# Mutating a nanobody against a DUF1573 domain-containing protein

The target was a DUF1573 domain-containing protein from Bacteroidota.

Target sequence: MKHFWLRSFTWPLLLFFAIHTDGALVRWTNGTEHDFGELRLGRTAVHRFVFENTTSEPIVLQTVRTECGCTVADWSEEPIRPQQKSEVVIEFHADQSGYFRKKIKVYFDRQRRAELLWISGTVQ

Starting nanobody (both chains numbered sequentially, without antibody numbering): QVQLVETGGGLVQPGGSLRLSCAASGFTFSTAYMGWARQVPGKGLEWVSYILFSGTIYYQDSVKGRFTISRDNAKSTVYLQMNSLKPEDTAVYYCATRYYSGSSGEVRISWGQGTQVTVSS

A model of the two together, with the target as the first chain:
């Protein structure tokens, strides 16, 4: 046997990678964190978080919960088919000076835990 | 108090046009999702069109090319221009909003009372 024991790295590695991808509901294609940098007081800033349905069934984005009225989100009501992309659009209102880091909770119909997104920056 | 008041419904012949309006108050309109749903007789409630504050617009397939949604933030009003109307467009049309209220970051949904659209010879 087996003189192919060096080839066994290929087989276990492929199974290992497949196992790591089977548990995720969505893949956030441009990351889960966004830094707006410096913002002037009173400014509105926008960022789009893009995700892909990595499951074999349609999923529905049910709601997006933010920490304050300073952060609002838009999302599509349509079911997202397998391998289809969609987005969560975040609008941040820079109404208080200083550093901020805000959590955004995205809830889907197929998963009890929220997906977590973050925005940060400094208002001056 | 959130209010959504629809106008512009009525009776129209096939091929005709109507323009629905929805005047909104009681929330920050410029950062709200605005949309139209309809209750077709014998079927459930279905989304017709919506416009996100980001500018993204959705139309259900059966109305694409015939219906146009728009918003006027200065007047806190959303419109649905309905052209080339068909008998299957007969429904009660509801204005809806999805908006963030309060300091808690919670989303709320409000509906208008509806306006009847009837497309018949």
């Amino acid at each position: 046997m087996k003189h192919f024991w060096l080839r066994s790295f290929t087989w276990p590695l492929l199974l290992f990678f497949a196992i790591h991808t089977d548990g995720a509901l969505v893949r956030w294609t441009n990351g889960t964190e966004h830094d707006f940098g410096e913002l002037r007081l009173g400014r509105t800033a926008v960022h789009r978080f893009v995700f892909e349905n990595t499951t074999s069934e349609p999923i529905v984005l049910q709601t997006v919960r933010t920490e304050c009225g300073c952060t609002v989100a838009d999302w599509s009501e349509e079911p997202i088919r397998p391998q289809q992309k969609s987005e969560v659009v975040i609008e941040f209102h820079a109404d208080q000076s200083g550093y901020f880091r805000k959590k955004i909770k995205v809830y889907f119909d197929r998963q009890r835990r929220a997906e977590l997104l973050w925005i940060s920056g400094t208002v001056q | 108090q959130v209010q959504l008041v629809e106008t512009g419904g009525g009776l129209v012949q096939p091929g005709g046009s109507l323009r629905l309006s929805c005047a909104a108050s009681g929330f920050t309109f410029s950062t709200a999702y605005m949309g139209w749903a309809r209750q077709v007789p014998g079927k459930g409630l279905e989304w017709v069109s919506y416009i996100l504050f980001s500018g993204t617009i959705y139309y259900q397939d059966s109305v694409k090319g015939r219906f146009t949604i728009s918003r006027d933030n200065a007047k806190s009003t959303v419109y649905l221009q309905m052209n080339s109307l068909k008998p299957e467009d007969t429904a009660v049309y509801y204005c809806a909003t999805r908006y963030y209220s309060g300091s808690s970051g919670e989303v709320r949904i409000s509906w208008g009372q509806g306006t009847q659209v009837t497309v018949s010879s």

All structures and outcomes here were computed, and none was tested in the laboratory.

Candidate 1. The starting nanobody, the first template, received two CDR2 mutations: phenylalanine 53 to tyrosine and serine 54 to methionine. Phe53 had packed against target Val72, Ala73, Asp74 and Glu91, Ser54 against Val89, and both made backbone hydrogen bonds to Asp74. The pair was flagged for a large predicted affinity loss and dropped. No reliable pose emerged. The added bulk may have crowded these target strands, though neither mutation could be blamed alone.

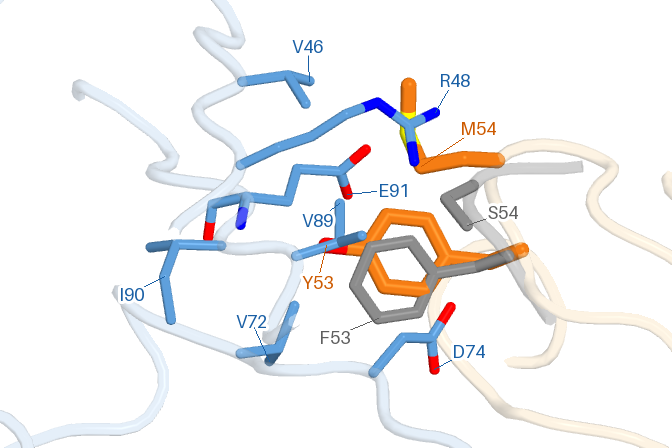
Phenylalanine 53 to tyrosine and serine 54 to methionine, overlaid on the earlier pose near target Val72, Asp74, Val89 and Glu91, with old side chains gray, new ones orange and target residues blue. Each close-up shows one of several predicted models, with close polar atoms joined by dashes; some don't hold up in repeat predictions, and the text doesn't count them.

Candidate 2. The mutation was leucine 52 to glycine, removing a CDR2 side chain that lay against target Asp74 and Trp75. Predicted binding was enhanced, and this mutant became the template. Gly52 only grazed Asp74. Losing the leucine perhaps relieved crowding or let the loop settle more comfortably.

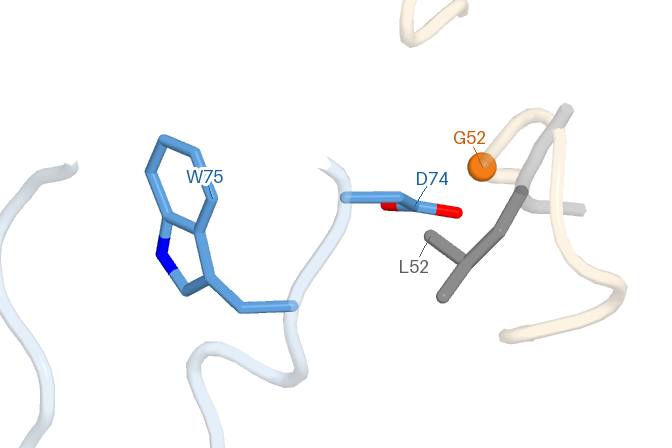
Leucine 52 to glycine beside target Asp74 and Trp75.

Candidate 3. Next came phenylalanine 53 to histidine, replacing the ring that rested on target Val72, Ala73, Asp74 and Glu91. Binding was flagged as probably far looser than the template's, and Phe53 stayed. The complex could not be modelled with confidence. A smaller, more polar ring may suit this partly nonpolar patch poorly.

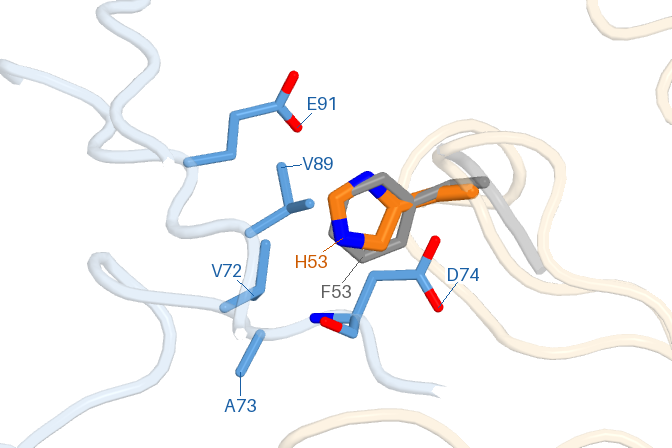
Phenylalanine 53 to histidine near target Val72, Ala73, Asp74 and Glu91.

Candidate 4. This combined threonine 31 to tryptophan in CDR1 with threonine 56 to phenylalanine in CDR2. Thr31 had touched target Val72, and Thr56 target Ser76. With both in place, predicted engagement improved, and both entered the template. The pose shifted: Trp31 met target Thr44, Glu91 and His93, while Phe56 covered Asp74, Trp75, Ser76 and Glu87. Binder Tyr33 gained hydrogen bonds to target Ala73 and Asp74, although binder Tyr58 and Arg98 lost contacts. Either large ring might have helped by burying more surface.

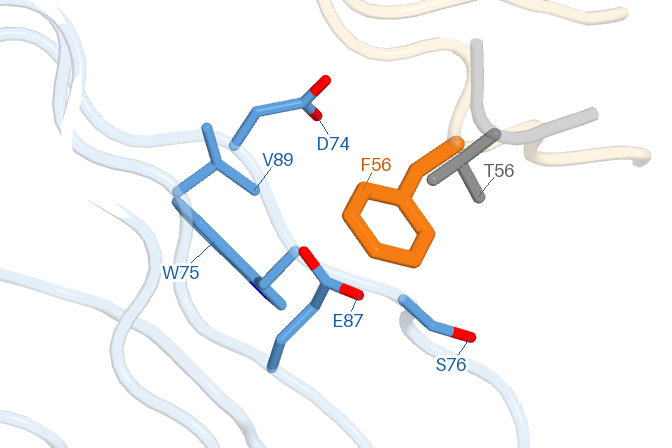
Threonine 56 to phenylalanine near target Asp74, Trp75, Ser76 and Glu87.

Candidate 5. Two CDR2 rings gained hydroxyls, through phenylalanine 53 to tyrosine and phenylalanine 56 to tyrosine. Phe53 had lain on target Val72 through Asp74, Val89 and Glu91, and Phe56 on Asp74 through Ser76 and Glu87. The variant was predicted to be a much weaker binder and was discarded. It had no dependable pose. Burying a hydroxyl without a partner is costly, and Tyr53, shared with candidate 1, was a suspect, though never tested alone.

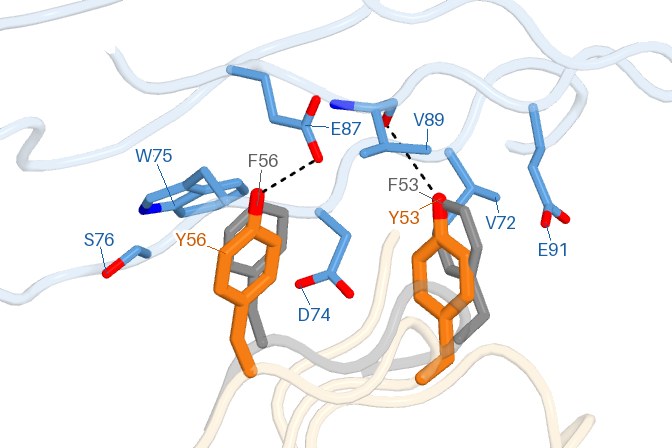
Phenylalanines 53 and 56 to tyrosine near target Val72, Asp74, Trp75, Glu87 and Glu91.

Candidate 6. In CDR3, the mutation was glycine 102 to isoleucine, at a residue that just brushed target Asp95. It drew a flag for a large predicted affinity loss, so Gly102 remained. Ile102 made no persistent target contact. The contacts did not explain the drop, but the loop may need a backbone shape that glycine adopts more easily.

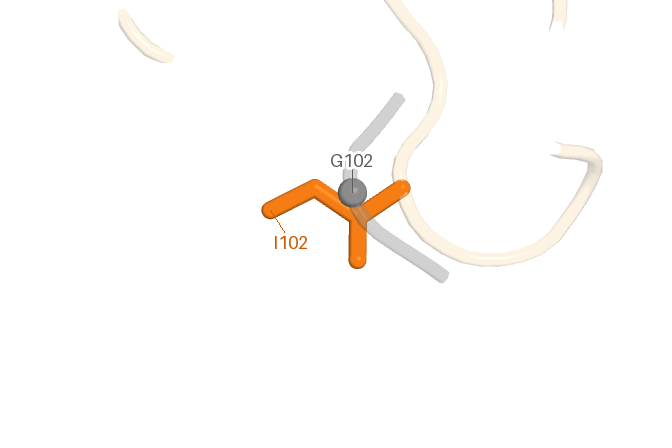
Glycine 102 to isoleucine, with the old binder laid onto the new pose and no target residue near enough to draw.

Candidate 7. Further along CDR3 came isoleucine 109 to tyrosine, where the old residue had no lasting target contact. The mutant's predicted binding was enhanced, making it the template. Tyr109 lightly touched target Trp5, Gln62 and Glu77, and the pose moved. Binder Trp31 left target Thr44 and Glu91 for Val72 and a hydrogen bond to His93, while binder Tyr33 switched its backbone partner from Ala73 to Glu77. The gain may have owed more to this reseating than to the tyrosine's faint contacts.

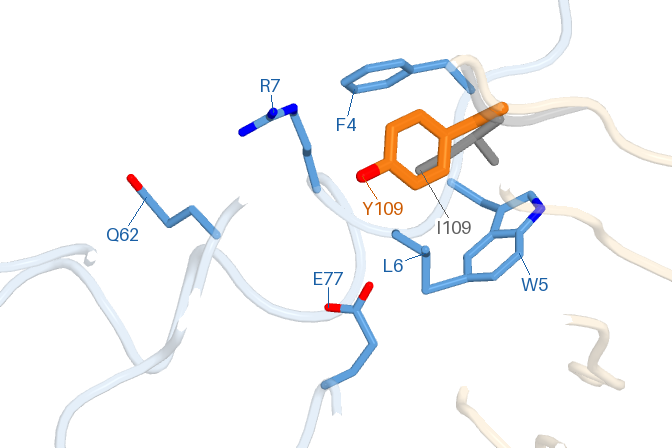
Isoleucine 109 to tyrosine near target Trp5, Gln62 and Glu77, with the old binder laid onto the new pose.

Candidate 8. The mutation glycine 52 to threonine put a side chain where the template only skimmed target Asp74. It was flagged as probably binding far more loosely and was not kept. Thr52 packed against Asp74 and hydrogen-bonded to it, but binder Tyr33 lost its bond to the target Glu77 backbone. As with leucine, a side chain here seemed to cost more than its contacts repaid.

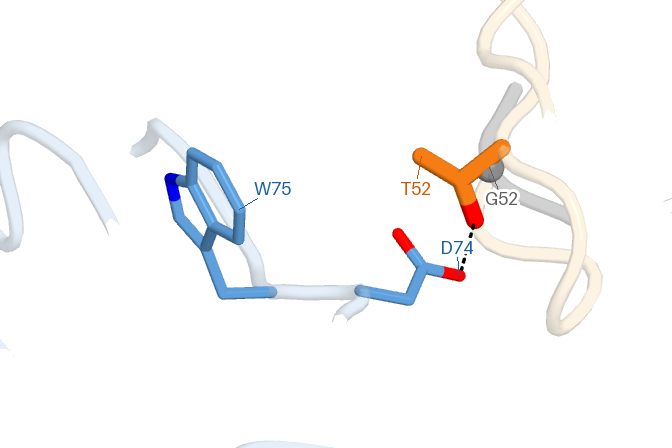
Glycine 52 to threonine beside target Asp74 and Trp75.

Candidate 9. In CDR1, the mutation was tyrosine 33 to arginine. Tyr33 had packed on target Glu77 and hydrogen-bonded to its backbone. With arginine in place, the target was predicted to be engaged about as well as before, and the template stood. Arg33 formed a salt bridge with Glu77, but binder Tyr50 lost contacts with target Glu77 and Glu78, and binder Arg98 its bond to the Trp75 backbone. These changes plausibly cancelled out.

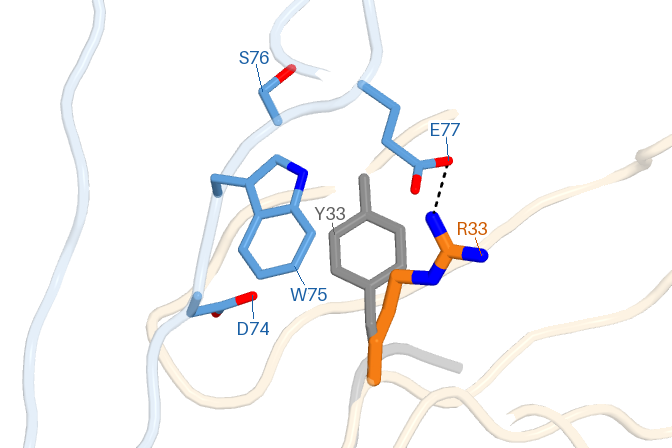
Tyrosine 33 to arginine near target Asp74, Trp75, Ser76 and Glu77.

Candidate 10. Tyrosine 109 to serine removed the ring that brushed target Trp5, Gln62 and Glu77. This variant was a weaker binder in the prediction, so Tyr109 stayed. Ser109 held no steady contact, and binder Arg98 and Val107 lost interactions with target Trp75, as did binder Tyr33 with Glu77. The ring may have been bracing nearby parts of the interface.

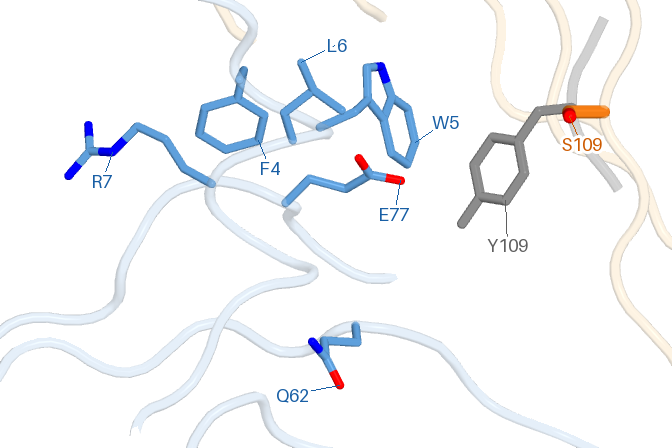
Tyrosine 109 to serine near target Trp5, Gln62 and Glu77.

Candidate 11. This paired glycine 52 to tyrosine with tyrosine 100 to isoleucine. Gly52 had grazed target Asp74, while Tyr100 in CDR3 had hydrogen-bonded to the target Val64 backbone and packed on Thr66, Val72, Ala73 and Trp75. The flag was for a large predicted affinity loss, and both were rejected. No trustworthy pose was found. Crowding at 52 or losing a well-connected ring at 100 could each have been responsible.

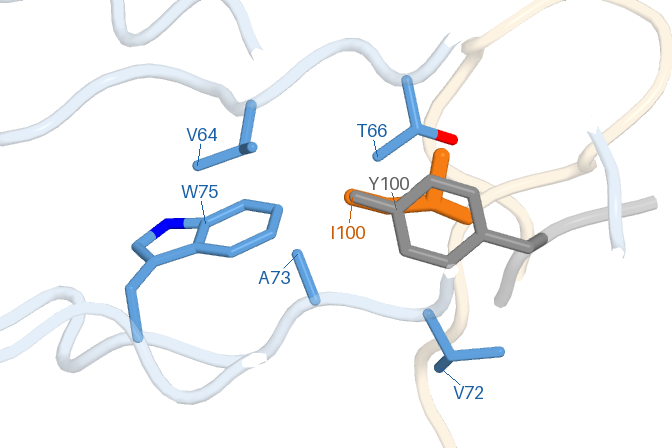
Tyrosine 100 to isoleucine among target Val64, Thr66, Val72, Ala73 and Trp75.

Candidate 12. Tyrosine 109 to aspartate placed an acid where the ring had skimmed target Trp5, Gln62 and Glu77. Predicted binding was diminished, leaving the template unchanged. Asp109 found no stable partner, and binder Trp31, Tyr33 and Arg98 lost hydrogen bonds to target His93, Glu77 and Trp75, respectively. Repulsion from Glu77 was possible, but neutral serine had also fared worse, suggesting that the missing ring mattered.

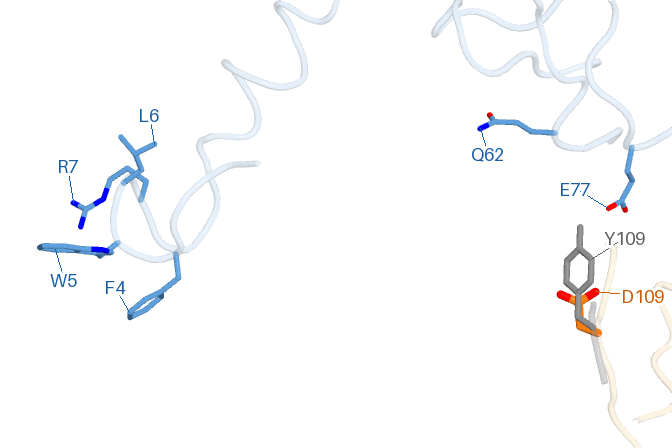
Tyrosine 109 to aspartate near target Trp5, Gln62 and Glu77.

Candidate 13. The mutation was tyrosine 58 to lysine, at a CDR2 residue resting on target Glu78. Its predicted binding was flagged as essentially indistinguishable from the template's, and Tyr58 was retained. Lys58 kept the packing and added a salt bridge to Glu78. Such pairs often yield little when exposed, because water already satisfies both charges.

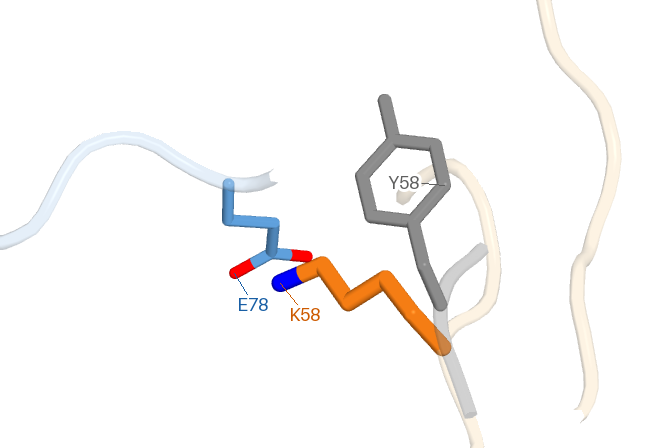
Tyrosine 58 to lysine beside target Glu78.

Candidate 14. Tryptophan 31 to threonine restored the starting CDR1 residue. Trp31 had packed on target Val72 and His93 and hydrogen-bonded to the latter. With threonine back, predicted engagement was better, and this became the template. Thr31 touched only Val72, and binder Tyr33 lost its bond to the target Glu77 backbone, so the contacts did not account for the gain. The result suggested that Phe56 had driven candidate 4's improvement, although the pose had since changed.

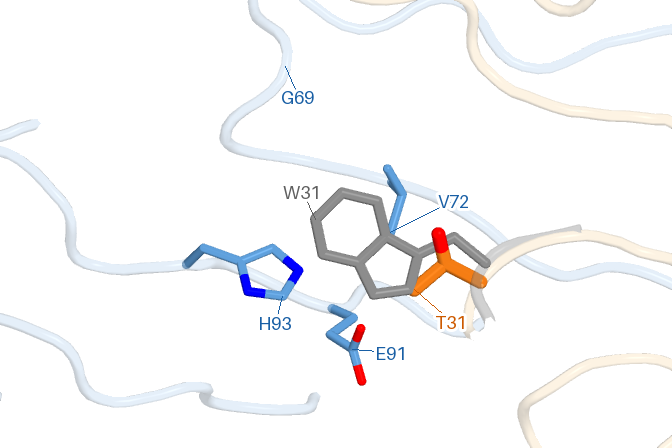
Tryptophan 31 to threonine near target Val72, Glu91 and His93.

Candidate 15. CDR3 received arginine 98 to glutamate and valine 107 to serine. Arg98 had formed salt bridges with target Asp74 and Glu77 and a hydrogen bond to the Trp75 backbone, and both residues had packed on Trp75. The variant was computed to be a far weaker binder and was set aside. Its pose was uncertain. An acid facing two acids probably caused repulsion, but serine also offered less nonpolar surface to Trp75, and the effects could not be separated.

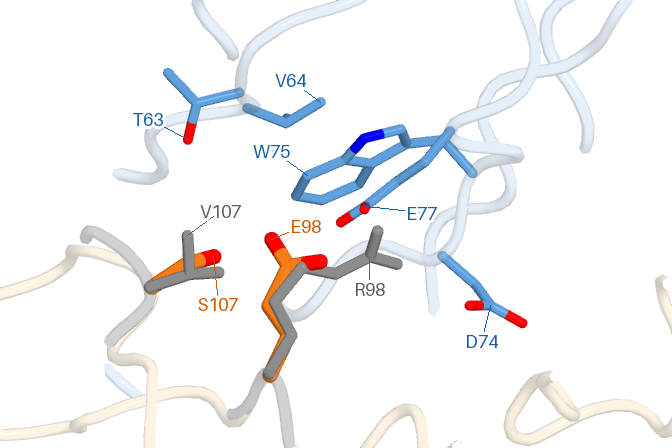
Arginine 98 to glutamate and valine 107 to serine, overlaid on the earlier pose near target Asp74, Trp75 and Glu77.

Candidate 16. Next was serine 54 to valine in CDR2. Ser54 had hydrogen-bonded to target Asp74 through both its backbone and its hydroxyl, and packed on Asp74 and Val89. The mutation was flagged for a predicted affinity loss, and serine stayed. Val54 kept the packing and the backbone bond, so the missing hydroxyl bond was the likely cost.

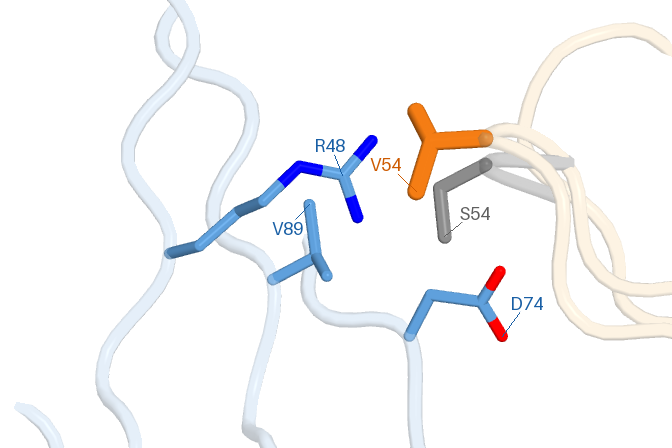
Serine 54 to valine near target Arg48, Asp74 and Val89.

Candidate 17. This joined tyrosine 50 to phenylalanine in CDR2 with glutamate 106 to glutamine in CDR3. Tyr50 had hydrogen-bonded to the target Glu78 backbone, while Glu106 had packed on target Arg65 and formed a salt bridge with it. The double mutant showed enhanced predicted binding and became the template. Phe50 packed on target Glu77, Gln106 still lay against Arg65, and binder Tyr33 gained packing on Ser76 and recovered its bond to the Glu77 backbone. Closer seating on that loop, or less negative charge near an acidic surface, may have helped, but neither mutation was isolated.

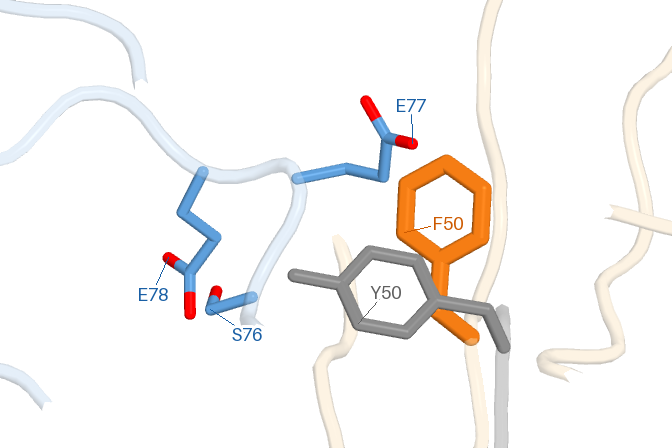
Tyrosine 50 to phenylalanine near target Ser76, Glu77 and Glu78.

Candidate 18. Glycine 52 to serine added a small side chain at the light contact with target Asp74. It was flagged as probably looser in binding than the template, and Gly52 remained. Ser52 hydrogen-bonded to Asp74, but binder Tyr33 lost its packing on target Ser76. Together with leucine and threonine, this suggested that the position needed either empty space or glycine's flexibility.

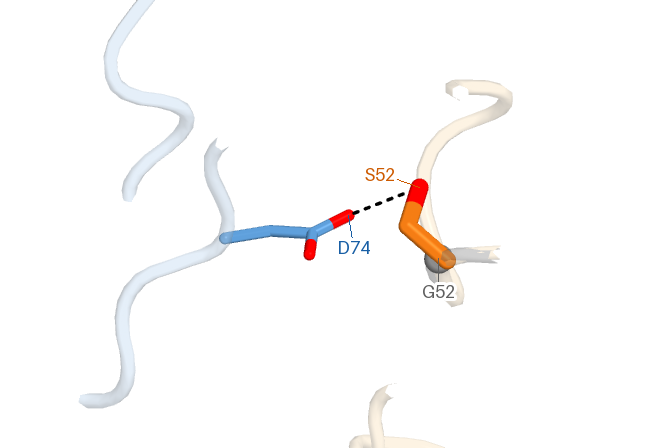
Glycine 52 to serine beside target Asp74.

Candidate 17 was the best overall, with a confidently modelled interface and far better predicted binding than the start. It carried five mutations: tyrosine 50 to phenylalanine, leucine 52 to glycine, threonine 56 to phenylalanine, glutamate 106 to glutamine and isoleucine 109 to tyrosine.

Final sequence: QVQLVETGGGLVQPGGSLRLSCAASGFTFSTAYMGWARQVPGKGLEWVSFIGFSGFIYYQDSVKGRFTISRDNAKSTVYLQMNSLKPEDTAVYYCATRYYSGSSGQVRYSWGQGTQVTVSS

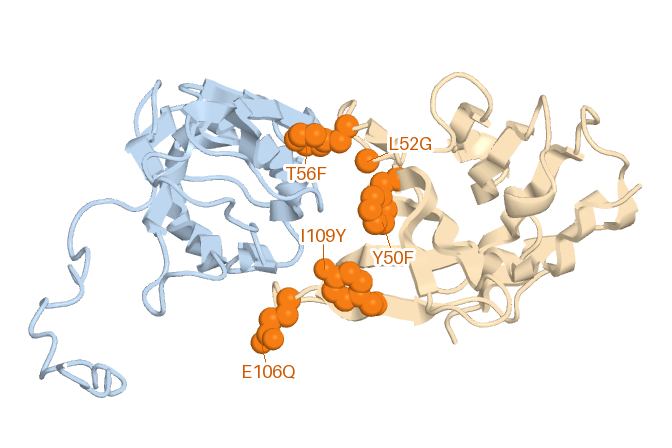
The whole final complex, with the target pale blue, the binder pale orange and side chains that differ from the start as orange spheres.

The predictions favored a binder centered on the target's strand and loop from Val72 to Glu78. In CDR2, this meant phenylalanines at 53 and 56 flanking target Asp74, serine at 54 to hydrogen-bond to it, and glycine at 52. In CDR3, Arg98 paired with target Asp74 and Glu77 and joined Tyr100 and Val107 against Trp75, while Gly105 bonded to the Thr66 backbone. Tyrosine was preferred at binder position 109, where it finally hydrogen-bonded to target Glu77, and threonine over tryptophan at 31. Phe50 and Gln106 were favored as a pair.

The predictions argued against side chains at binder position 52, histidine at 53, valine at 54, isoleucine at 102 and small polar residues at 109. Tyrosine at 53, isoleucine at 100 and glutamate at 98 were disfavored too, though only in combinations. New salt bridges from binder positions 33 and 58 brought no predicted gain, so fit appeared to matter more than extra polar contacts.